# Minibinder mutations at a helical surface of a PBSX terminase small subunit-like protein

The binder covers a helical surface where aliphatic and aromatic side chains lie among charged and polar ones. That surface belongs to a PBSX phage terminase small subunit-like N-terminal domain-containing protein from Bacteroidota. Every structure and outcome here comes from computation, and no affinity has been measured.

Target sequence: MAKDRERQVAKKYFVEFYKSQKEIAEDLNVSEKTVGKWVAEGNWKAERDARINSTQNQAANLKSLISELTEKALELHEKIKIIEAKGLQASSEEKDLLIQHKKEATRISQEVAMYNKTLTQFQTNKLPLGLYIEVMEDVFKELQNYDKDLFLKTLDFQRNHLQTIAQKLG

Starting minibinder, 66 residues: MSPSSPDFEALRRRVVRAKDRLGELAEEYGMPIDMEALRAFDPDAFLEAWRAGDFERAERMVLAIL

Modelled complex:
Amino acid sequence: MAKDRERQVAKKYFVEFYKSQKEIAEDLNVSEKTVGKWVAEGNWKAERDARINSTQNQAANLKSLISELTEKALELHEKIKIIEAKGLQASSEEKDLLIQHKKEATRISQEVAMYNKTLTQFQTNKLPLGLYIEVMEDVFKELQNYDKDLFLKTLDFQRNHLQTIAQKLG
Amino acid sequence: MSPSSPDFEALRRRVVRAKDRLGELAEEYGMPIDMEALRAFDPDAFLEAWRAGDFERAERMVLAIL
């Protein structure tokens, strides 16, 4: 009945929107005790933690790869610096190594730039939701200034839409 | 229907700005949205759906972008 719908909304708020049990209780006009019971019965903390850990693991793996590549680029830079300091006294083998080191340093820089862009996209998935919510709340605030009666009629729309968007973007 | 009031025009401008801002955020953060649907989004039609109480239609218009 009414509590079944509220439980579904509470699950999305808790697992996907990372709202506290107190915030959920206030938003849905139910007791914190009821929300806490739902969280425990549904094992929602474990589901939320798995969601966070999967995203954090992907970001952490990408950060580790970037760090490894950056360290190699620094090693190549030192080798390049040593050979370049010799100038015309560098051997034929050292001149070939210099070309090889510069090519690899360029490849690594391109890879690092690509992986940093990917890492930003992983982190942006959470930021775009927050930024979208700011945009929509600004519109709802202006709606309230325009027509308080219409604003009140849109409350279910506002709640349902933000839930849907959090699921879609989050 | 009071579409010419200064308060309504302020609301309309906020919807237009929200449309533009969403496009800017999508480009800046690489968020995948339907840019054709965004360009087709009509703030006047959206607000008319709200004023008529057709919130399901208003939501469908926004969700088509995302």
């Amino acid at each position: 009945m009414a509590k079944d719908r509220e439980r579904q909304v509470a699950k999305k708020y808790f697992v996907e929107f990372y709202k506290s049990q107190k915030e959920i209780a206030e938003d849905l006009n139910v007791s914190e005790k009821t929300v806490g019971k739902w969280v425990a019965e549904g094992n929602w903390k474990a589901e939320r933690d798995a969601r966070i850990n999967s995203t954090q693991n992907q970001a952490a793996n990408l950060k580790s790869l970037i760090s490894e590549l950056t360290e190699k680029a620094l090693e190549l830079h030192e080798k390049i610096k040593i050979i370049e300091a010799k100038g015309l006294q560098a051997s034929s083998e050292e001149k070939d190594l210099l070309i090889q080191h510069k090519k690899e340093a360029t490849r690594i820089s391109q890879e690092v730039a690509m992986y940093n862009k990917t890492l930003t996209q992983f982190q942006t998935n959470k930021l775009p939701l927050g930024l979208y919510i700011e945009v929509m709340e600004d519109v709802f605030k202006e709606l309230q200034n325009y027509d308080k009666d219409l604003f009140l009629k849109t409350l279910d729309f506002q709640r349902n839409h933000l839930q849907t968007i959090a699921q879609k973007l989050g | 229907m009071s579409p010419s009031s200064p308060d309504f025009e302020a609301l309309r401008r906020r919807v237009v700005r929200a449309k533009d801002r969403l496009g800017e955020l999508a480009e800046e953060y690489g968020m995948p949205i339907d840019m054709e649907a965004l360009r087709a989004f009509d703030p006047d039609a959206f607000l008319e759906a709200w004023r008529a109480g057709d919130f399901e239609r208003a939501e469908r218009m926004v969700l088509a972008i995302l």

In the starting model, the binder's helix 1 runs along the target from L131 to Y146. Helix 3 meets the target around F140 and F157, while helix 4 and the binder's tail follow the stretch from K153 to K168. Throughout, residues numbered above 100 are the target's and the others are the binder's. Each round ranks one variant against the incumbent, the best design up to that point.

## Round 1: F55D

F55, on helix 4, rests against target K153 and T154. Per the model, binding after F55D moves downward relative to the starting design, which stays the incumbent.

The variant has no reliable placement on the target. Aspartate could in principle pair with K153, but the result suggests that this patch prefers a ring covering the lysine's hydrocarbon stem and the threonine's methyl group.

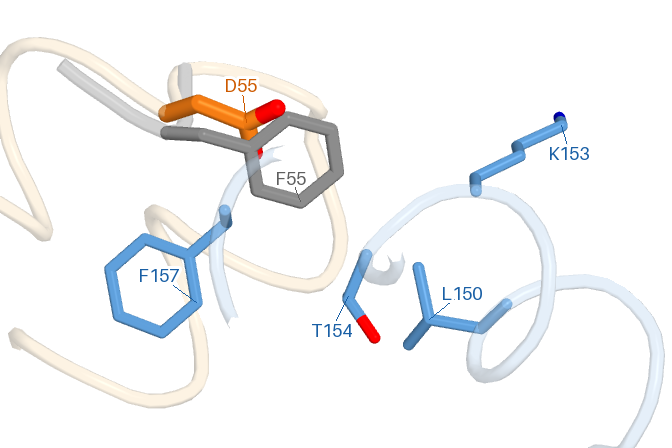
F55D laid onto the earlier pose, with the old side chain gray, the new one orange, and target L150, K153, T154 and F157 blue. Dashes in these pictures mark polar contacts in a single prediction; only those that persist from model to model count as bonds in the text.

## Round 2: L66Y

L66, the binder's last residue, sits in a loop and touches target Y132, I165 and K168. The predicted interface after L66Y is plausibly less stable, so leucine stays.

The model cannot settle on a bound arrangement. Tyrosine brings both a ring and a hydroxyl, and one possible cost is burying that hydroxyl without a hydrogen-bond partner.

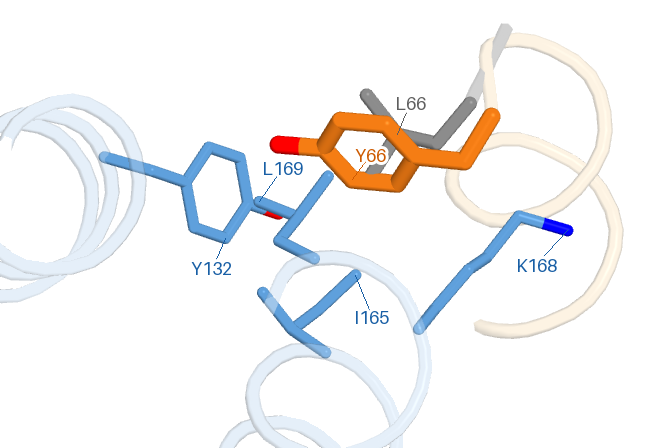
L66Y laid onto the earlier pose beside target Y132, I165, K168 and L169.

## Round 3: L11D

L11 projects from helix 1 toward target E142, L143 and Y146. For L11D, the model expects binding to fall, and the mutation is dropped.

The new contacts are too uncertain to describe. Aspartate probably costs twice, removing nonpolar cover from L143 and Y146 and placing a negative charge near E142.

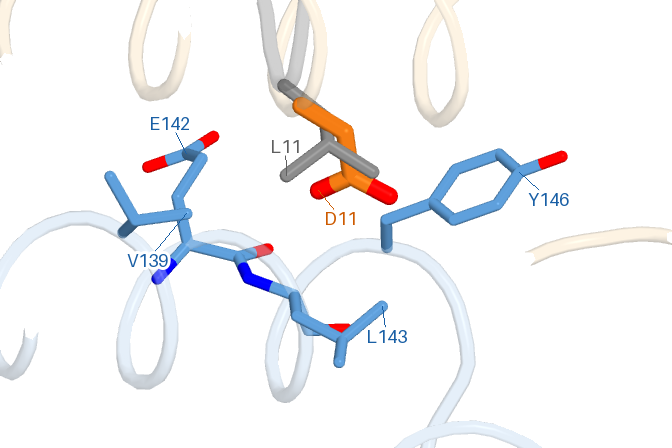
L11D superposed on the earlier pose, with target V139, E142, L143 and Y146.

## Round 4: E59K

E59, on helix 4, lies against target F157 and H161. In this binder, E59K is predicted to reduce binding, and the starting design remains the incumbent.

No dependable pose emerges. Lysine keeps a long, flexible side chain but reverses the charge, which may suit H161 and the lysine-bearing target stretch around it less well.

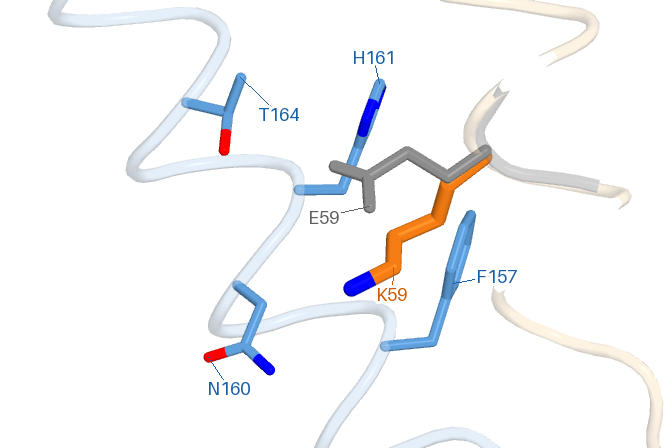
E59K laid onto the earlier pose near target F157, N160, H161 and T164.

## Round 5: L66F

The terminal leucine, in contact with target Y132, I165 and K168, now becomes phenylalanine. Modelled binding moves upward, and the L66F variant becomes the incumbent.

F66 keeps Y132 and I165 and exchanges K168 for L169, giving it a more hydrophobic set of neighbors. Phenylalanine and tyrosine differ only by a hydroxyl, so their opposite outcomes on the same background suggest that the site welcomes a ring but not a polar tip.

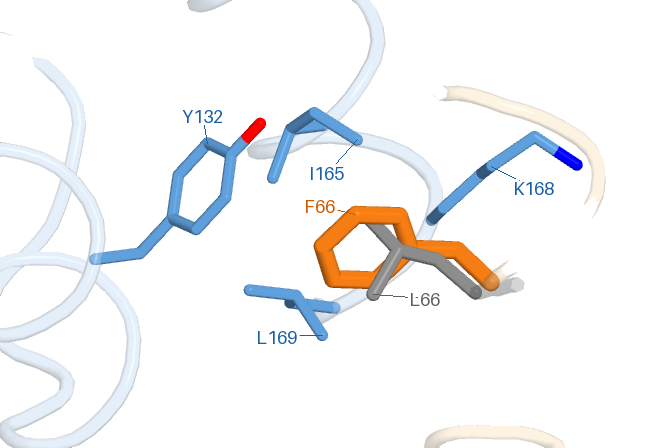
L66F among target Y132, I165, K168 and L169.

## Round 6: R21P

R21, within helix 1, leans on target V135. The computed interface after R21P is plausibly much less stable, and the incumbent stands.

The model finds no convincing way to seat this variant. Proline lacks the backbone NH needed for helical hydrogen bonding, so it probably distorts a helix that carries many contacts. The result says little about the need for arginine itself.

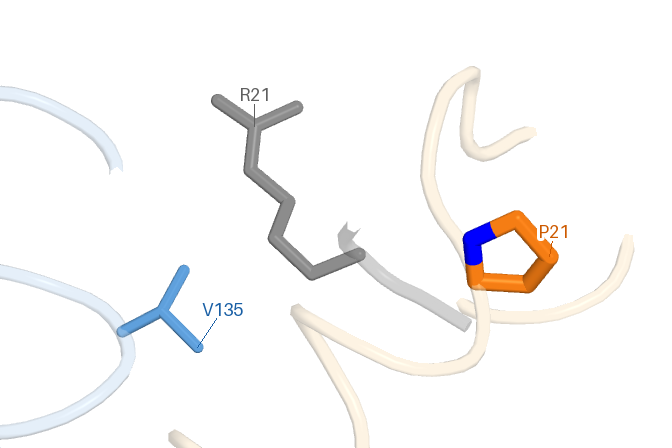
R21P laid onto the earlier pose next to target V135.

## Round 7: D7V

D7, near the beginning of helix 1, contacts target Y146. For D7V, the model expects binding to fall sharply, so aspartate is retained.

The bound geometry is uncertain, leaving no contacts to explain the drop. Aspartate often stabilizes the first turn of a helix, whereas β-branched valine is a poor helix former, so the cause may lie in the binder's own structure.

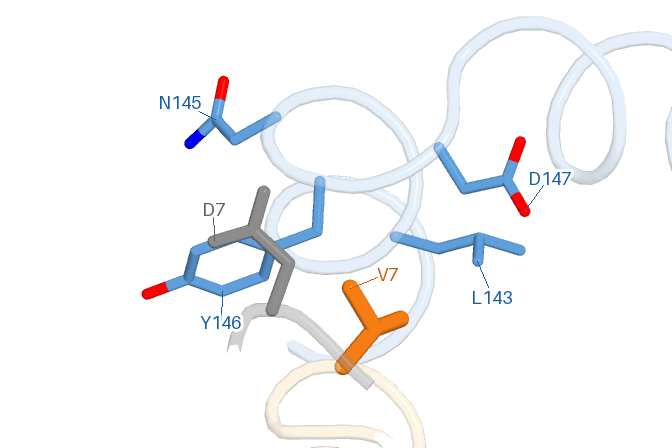
D7V with target L143, N145, Y146 and D147.

## Round 8: R51K

In the incumbent, R51 on helix 3 lies against target Y146. R51K does not appreciably alter predicted binding and is not carried forward.

K51 only grazes Y146 and L150. Either the arginine's contact contributes little, or another long, positive side chain is an adequate substitute.

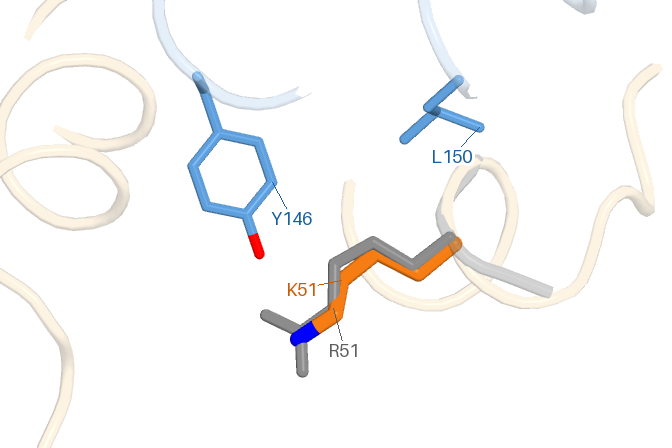
R51K near target Y146 and L150, with the old binder laid onto the new pose.

## Round 9: L63F

L63, on helix 4, fits against target T164, I165 and K168. Per the model, binding after L63F moves steeply downward, and leucine stays.

The variant cannot be positioned with confidence. A rigid ring may be too bulky where these binder and target helices meet. The same substitution at position 66 presumably has more room to adjust at the end of the chain.

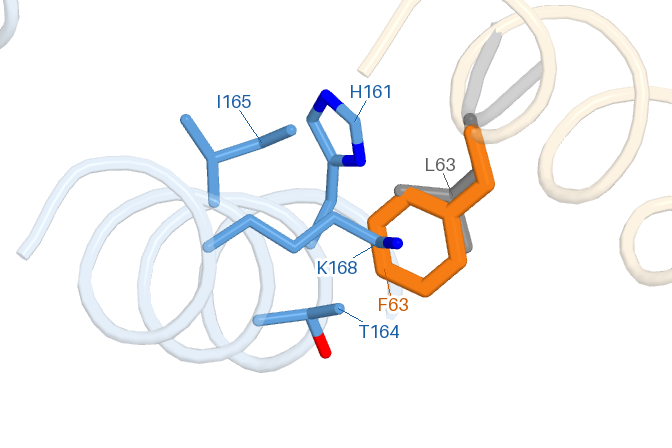
L63F superposed on the earlier pose, with target H161, T164, I165 and K168.

## Round 10: W50L

W50 reaches from helix 3 to target V139, F140, L143, T154 and F157. The predicted interface after W50L is plausibly far more stable, and the incumbent now carries L66F+W50L.

L50 merely brushes L150 and T154, so its own contacts do not explain the gain. One reading is that tryptophan is too large and props the surfaces apart, while leucine lets the surrounding helices settle. A residue that touches many neighbors can still fit poorly.

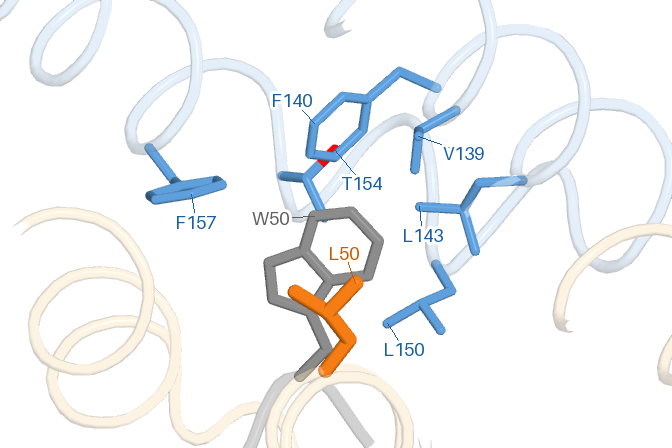
W50L facing target V139, F140, L143, L150, T154 and F157.

## Round 11: L22I

L22, on helix 1, meets target Y132 and V135. For L22I, the model expects binding to hold, and the incumbent keeps leucine.

I22 retains Y132 but lets go of V135, while binder L25 picks up Y132. These changes may offset each other, with similar hydrophobic cover distributed differently.

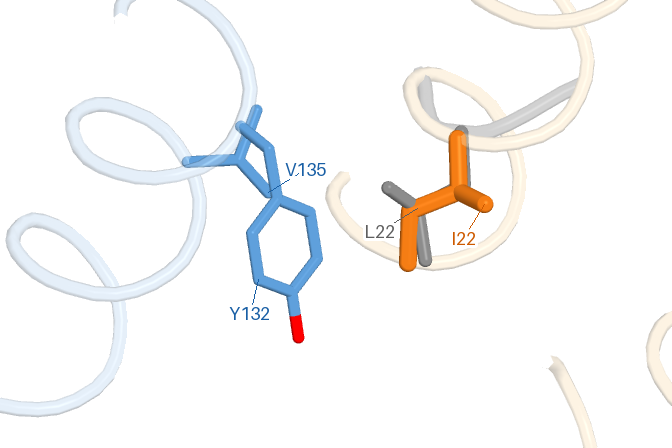
L22I beside target Y132 and V135.

## Round 12: F55D

In the L66F+W50L incumbent, F55 spans target L150, K153, T154 and F157. In this binder, F55D is predicted to reduce binding greatly, and it is set aside.

D55 keeps only F157. Helix 1 gains contacts, with R14 on target V139, L25 on Y132 and Y29 on P128, but they evidently do not compensate. Together with round 1, this suggests that nonpolar cover from position 55 matters on both backgrounds.

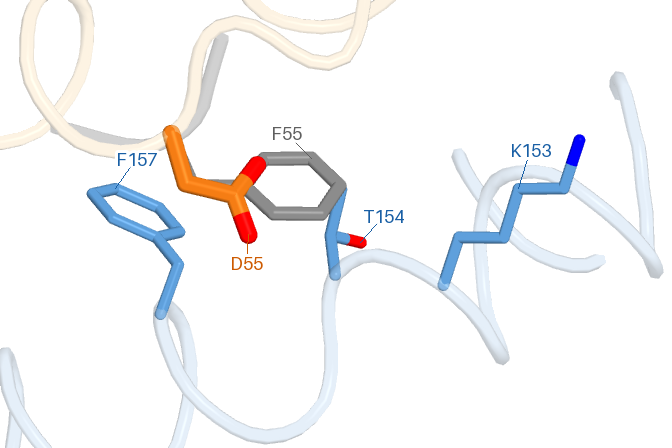
F55D with target K153, T154 and F157, the old binder laid onto the new pose.

## Round 13: E59Q

E59 touches target F157 in the current incumbent. Computed binding after E59Q moves downward, so glutamate remains.

Q59 contacts F157 and hydrogen-bonds to H161. Binder F46 and L50 also reach F157, and R14 reaches V139. These added contacts do not account for the decline. Since both glutamine and lysine rank below glutamate, the negative charge is the likely asset.

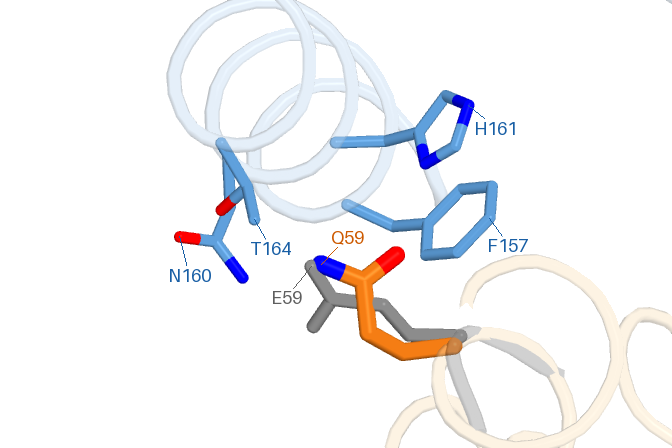
E59Q near target F157, N160, H161 and T164, with the old binder superposed on the new pose.

## Round 14: A18T

A18, on helix 1, makes only glancing contact with target V135 and V139. The modelled interface after A18T is plausibly less stable, and alanine stays.

T18 presses against both valines, and binder R14 gains V139. Filling this space may cost more than it returns, because threonine puts a hydroxyl beside nonpolar groups and favors a helix less than alanine does.

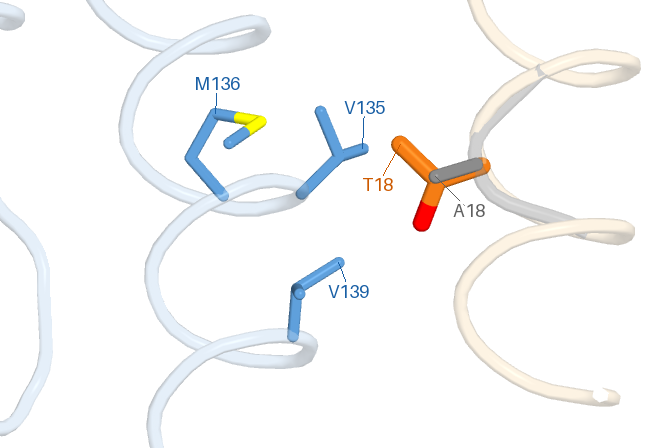
A18T against target V135, M136 and V139, with the old binder laid onto the new pose.

## Round 15: R14K

R14, also on helix 1, lies alongside target E142. For R14K, the model expects binding to fall, and the incumbent is unchanged.

K14 touches D138, V139 and E142 and forms a salt bridge with D138. Elsewhere, binder L25 gains Y132, Y29 gains P128 and F46 gains F157, while F55 loses F157. That loss may matter, or arginine's broader charged group may suit the acidic patch better. The contacts do not decide between these explanations.

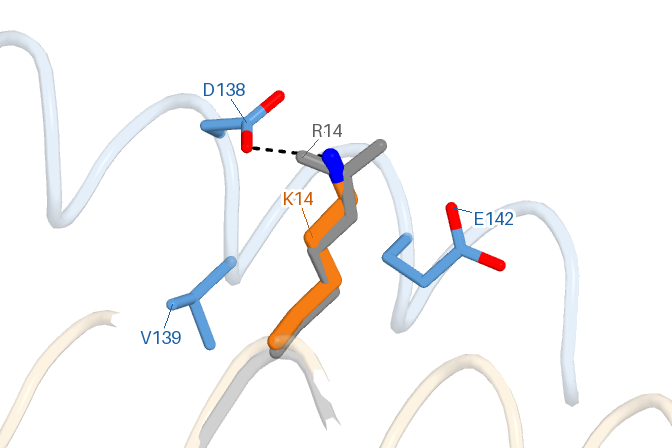
R14K with target D138, V139 and E142, the old binder superposed on the new pose.

## Round 16: V62L

V62, on helix 4, contacts target H161. In this binder, V62L is predicted to boost binding, and the incumbent becomes L66F+W50L+V62L.

L62 keeps H161 and extends to M136. Binder L50 and A58 now meet F157, and R51 meets L150. Leucine's longer reach and stronger helix preference plausibly help helices 3 and 4 sit more snugly on the target.

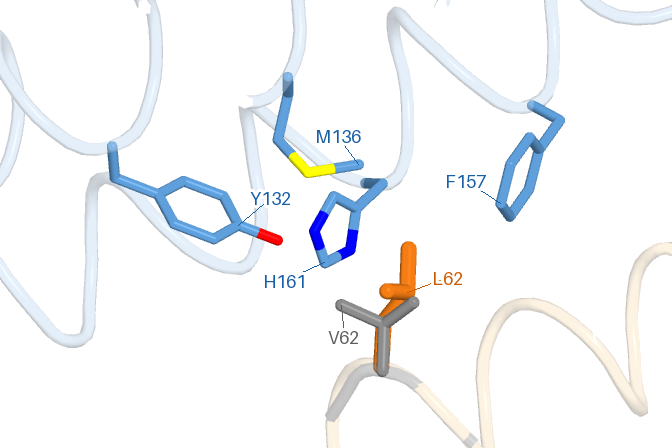
V62L among target Y132, M136, F157 and H161, with the old binder laid onto the new pose.

## Round 17: L50T

L50 now rests on target F157. Per the model, binding after L50T moves downward, so leucine is kept.

T50 only skims L143, L150 and T154. Binder A58 also loses F157, although L63 gains H161. Threonine is probably too short and polar here. Taken with the tryptophan comparison, this points to a medium-sized hydrophobic side chain at position 50.

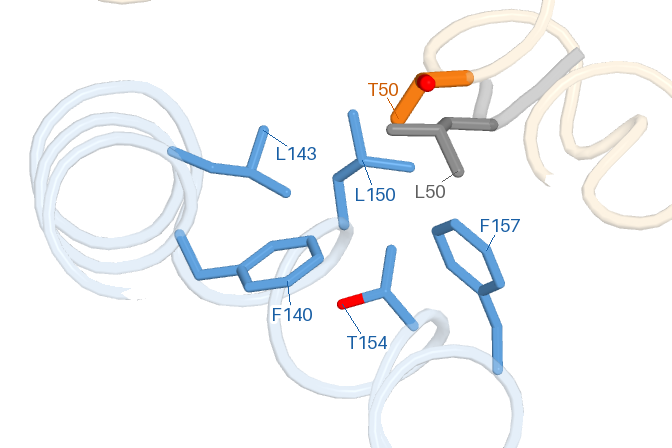
L50T facing target F140, L143, L150, T154 and F157.

## Round 18: R17A

R17, on helix 1, has no persistent contact with the target. The predicted interface after R17A is plausibly as stable as before, and the mutation is not adopted.

A17 makes no lasting contact either, consistent with a position that contributes little to the interface.

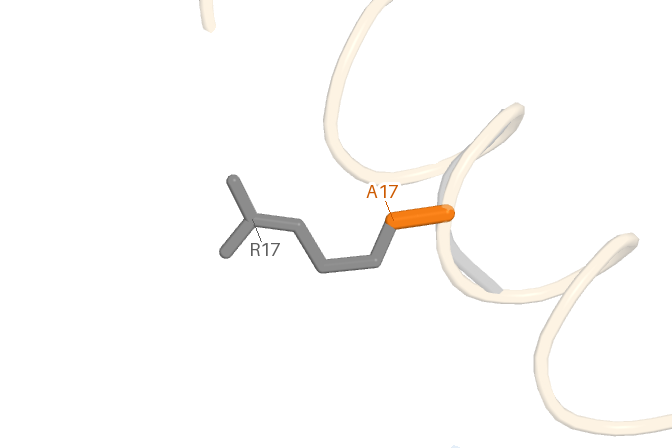
R17A with the old binder laid onto the new pose and no target residue close enough to draw.

## W50L+V62L+L66F

The best design in the series carries W50L+V62L+L66F. Its predicted binding ranks far above that of the start, and its interface is modelled with confidence.

Final sequence: MSPSSPDFEALRRRVVRAKDRLGELAEEYGMPIDMEALRAFDPDAFLEALRAGDFERAERMLLAIF

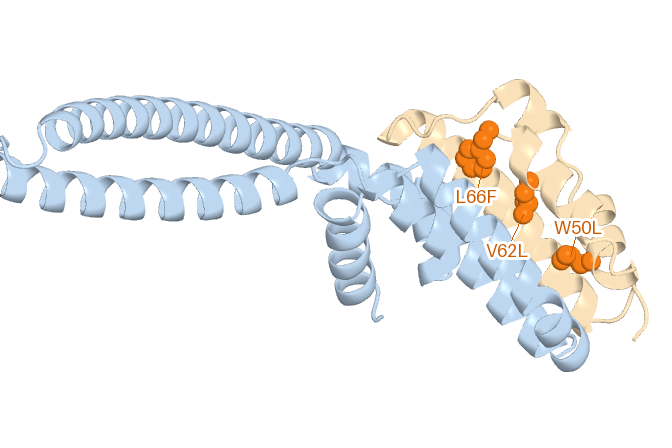
The whole final complex, with the target pale blue, the binder pale orange, and the side chains changed by W50L+V62L+L66F as orange spheres.

## What the predictions favor on this target

The predictions favor nonpolar side chains of carefully matched size on helices 3 and 4 and the tail. Leucine at binder position 50 suits target F157 better than either tryptophan or threonine. F55 covers target K153, T154 and F157, L62 reaches M136 and H161, and L63 is preferred to phenylalanine beside T164. At position 66, a ring without a hydroxyl is favored against Y132, I165 and L169.

On helix 1, the predictions favor keeping D7 beside target Y146, hydrophobic L11 against L143 and Y146, and small A18 opposite V135 and V139. Binder R14 and E59 both outrank close chemical relatives. In the final model, R14 forms a salt bridge with target D138 and E59 hydrogen-bonds to H161. Positions 17, 22 and 51 tolerate the one replacement tried at each.

The changes to avoid, by these predictions, are aspartate at the hydrophobic positions 11 and 55, proline within helix 1, extra bulk at 50 or 63, and loss of the acid at 7 or 59. An added contact, hydrogen bond or salt bridge is not enough reason to keep a mutation, since each appears in a variant predicted to bind less well.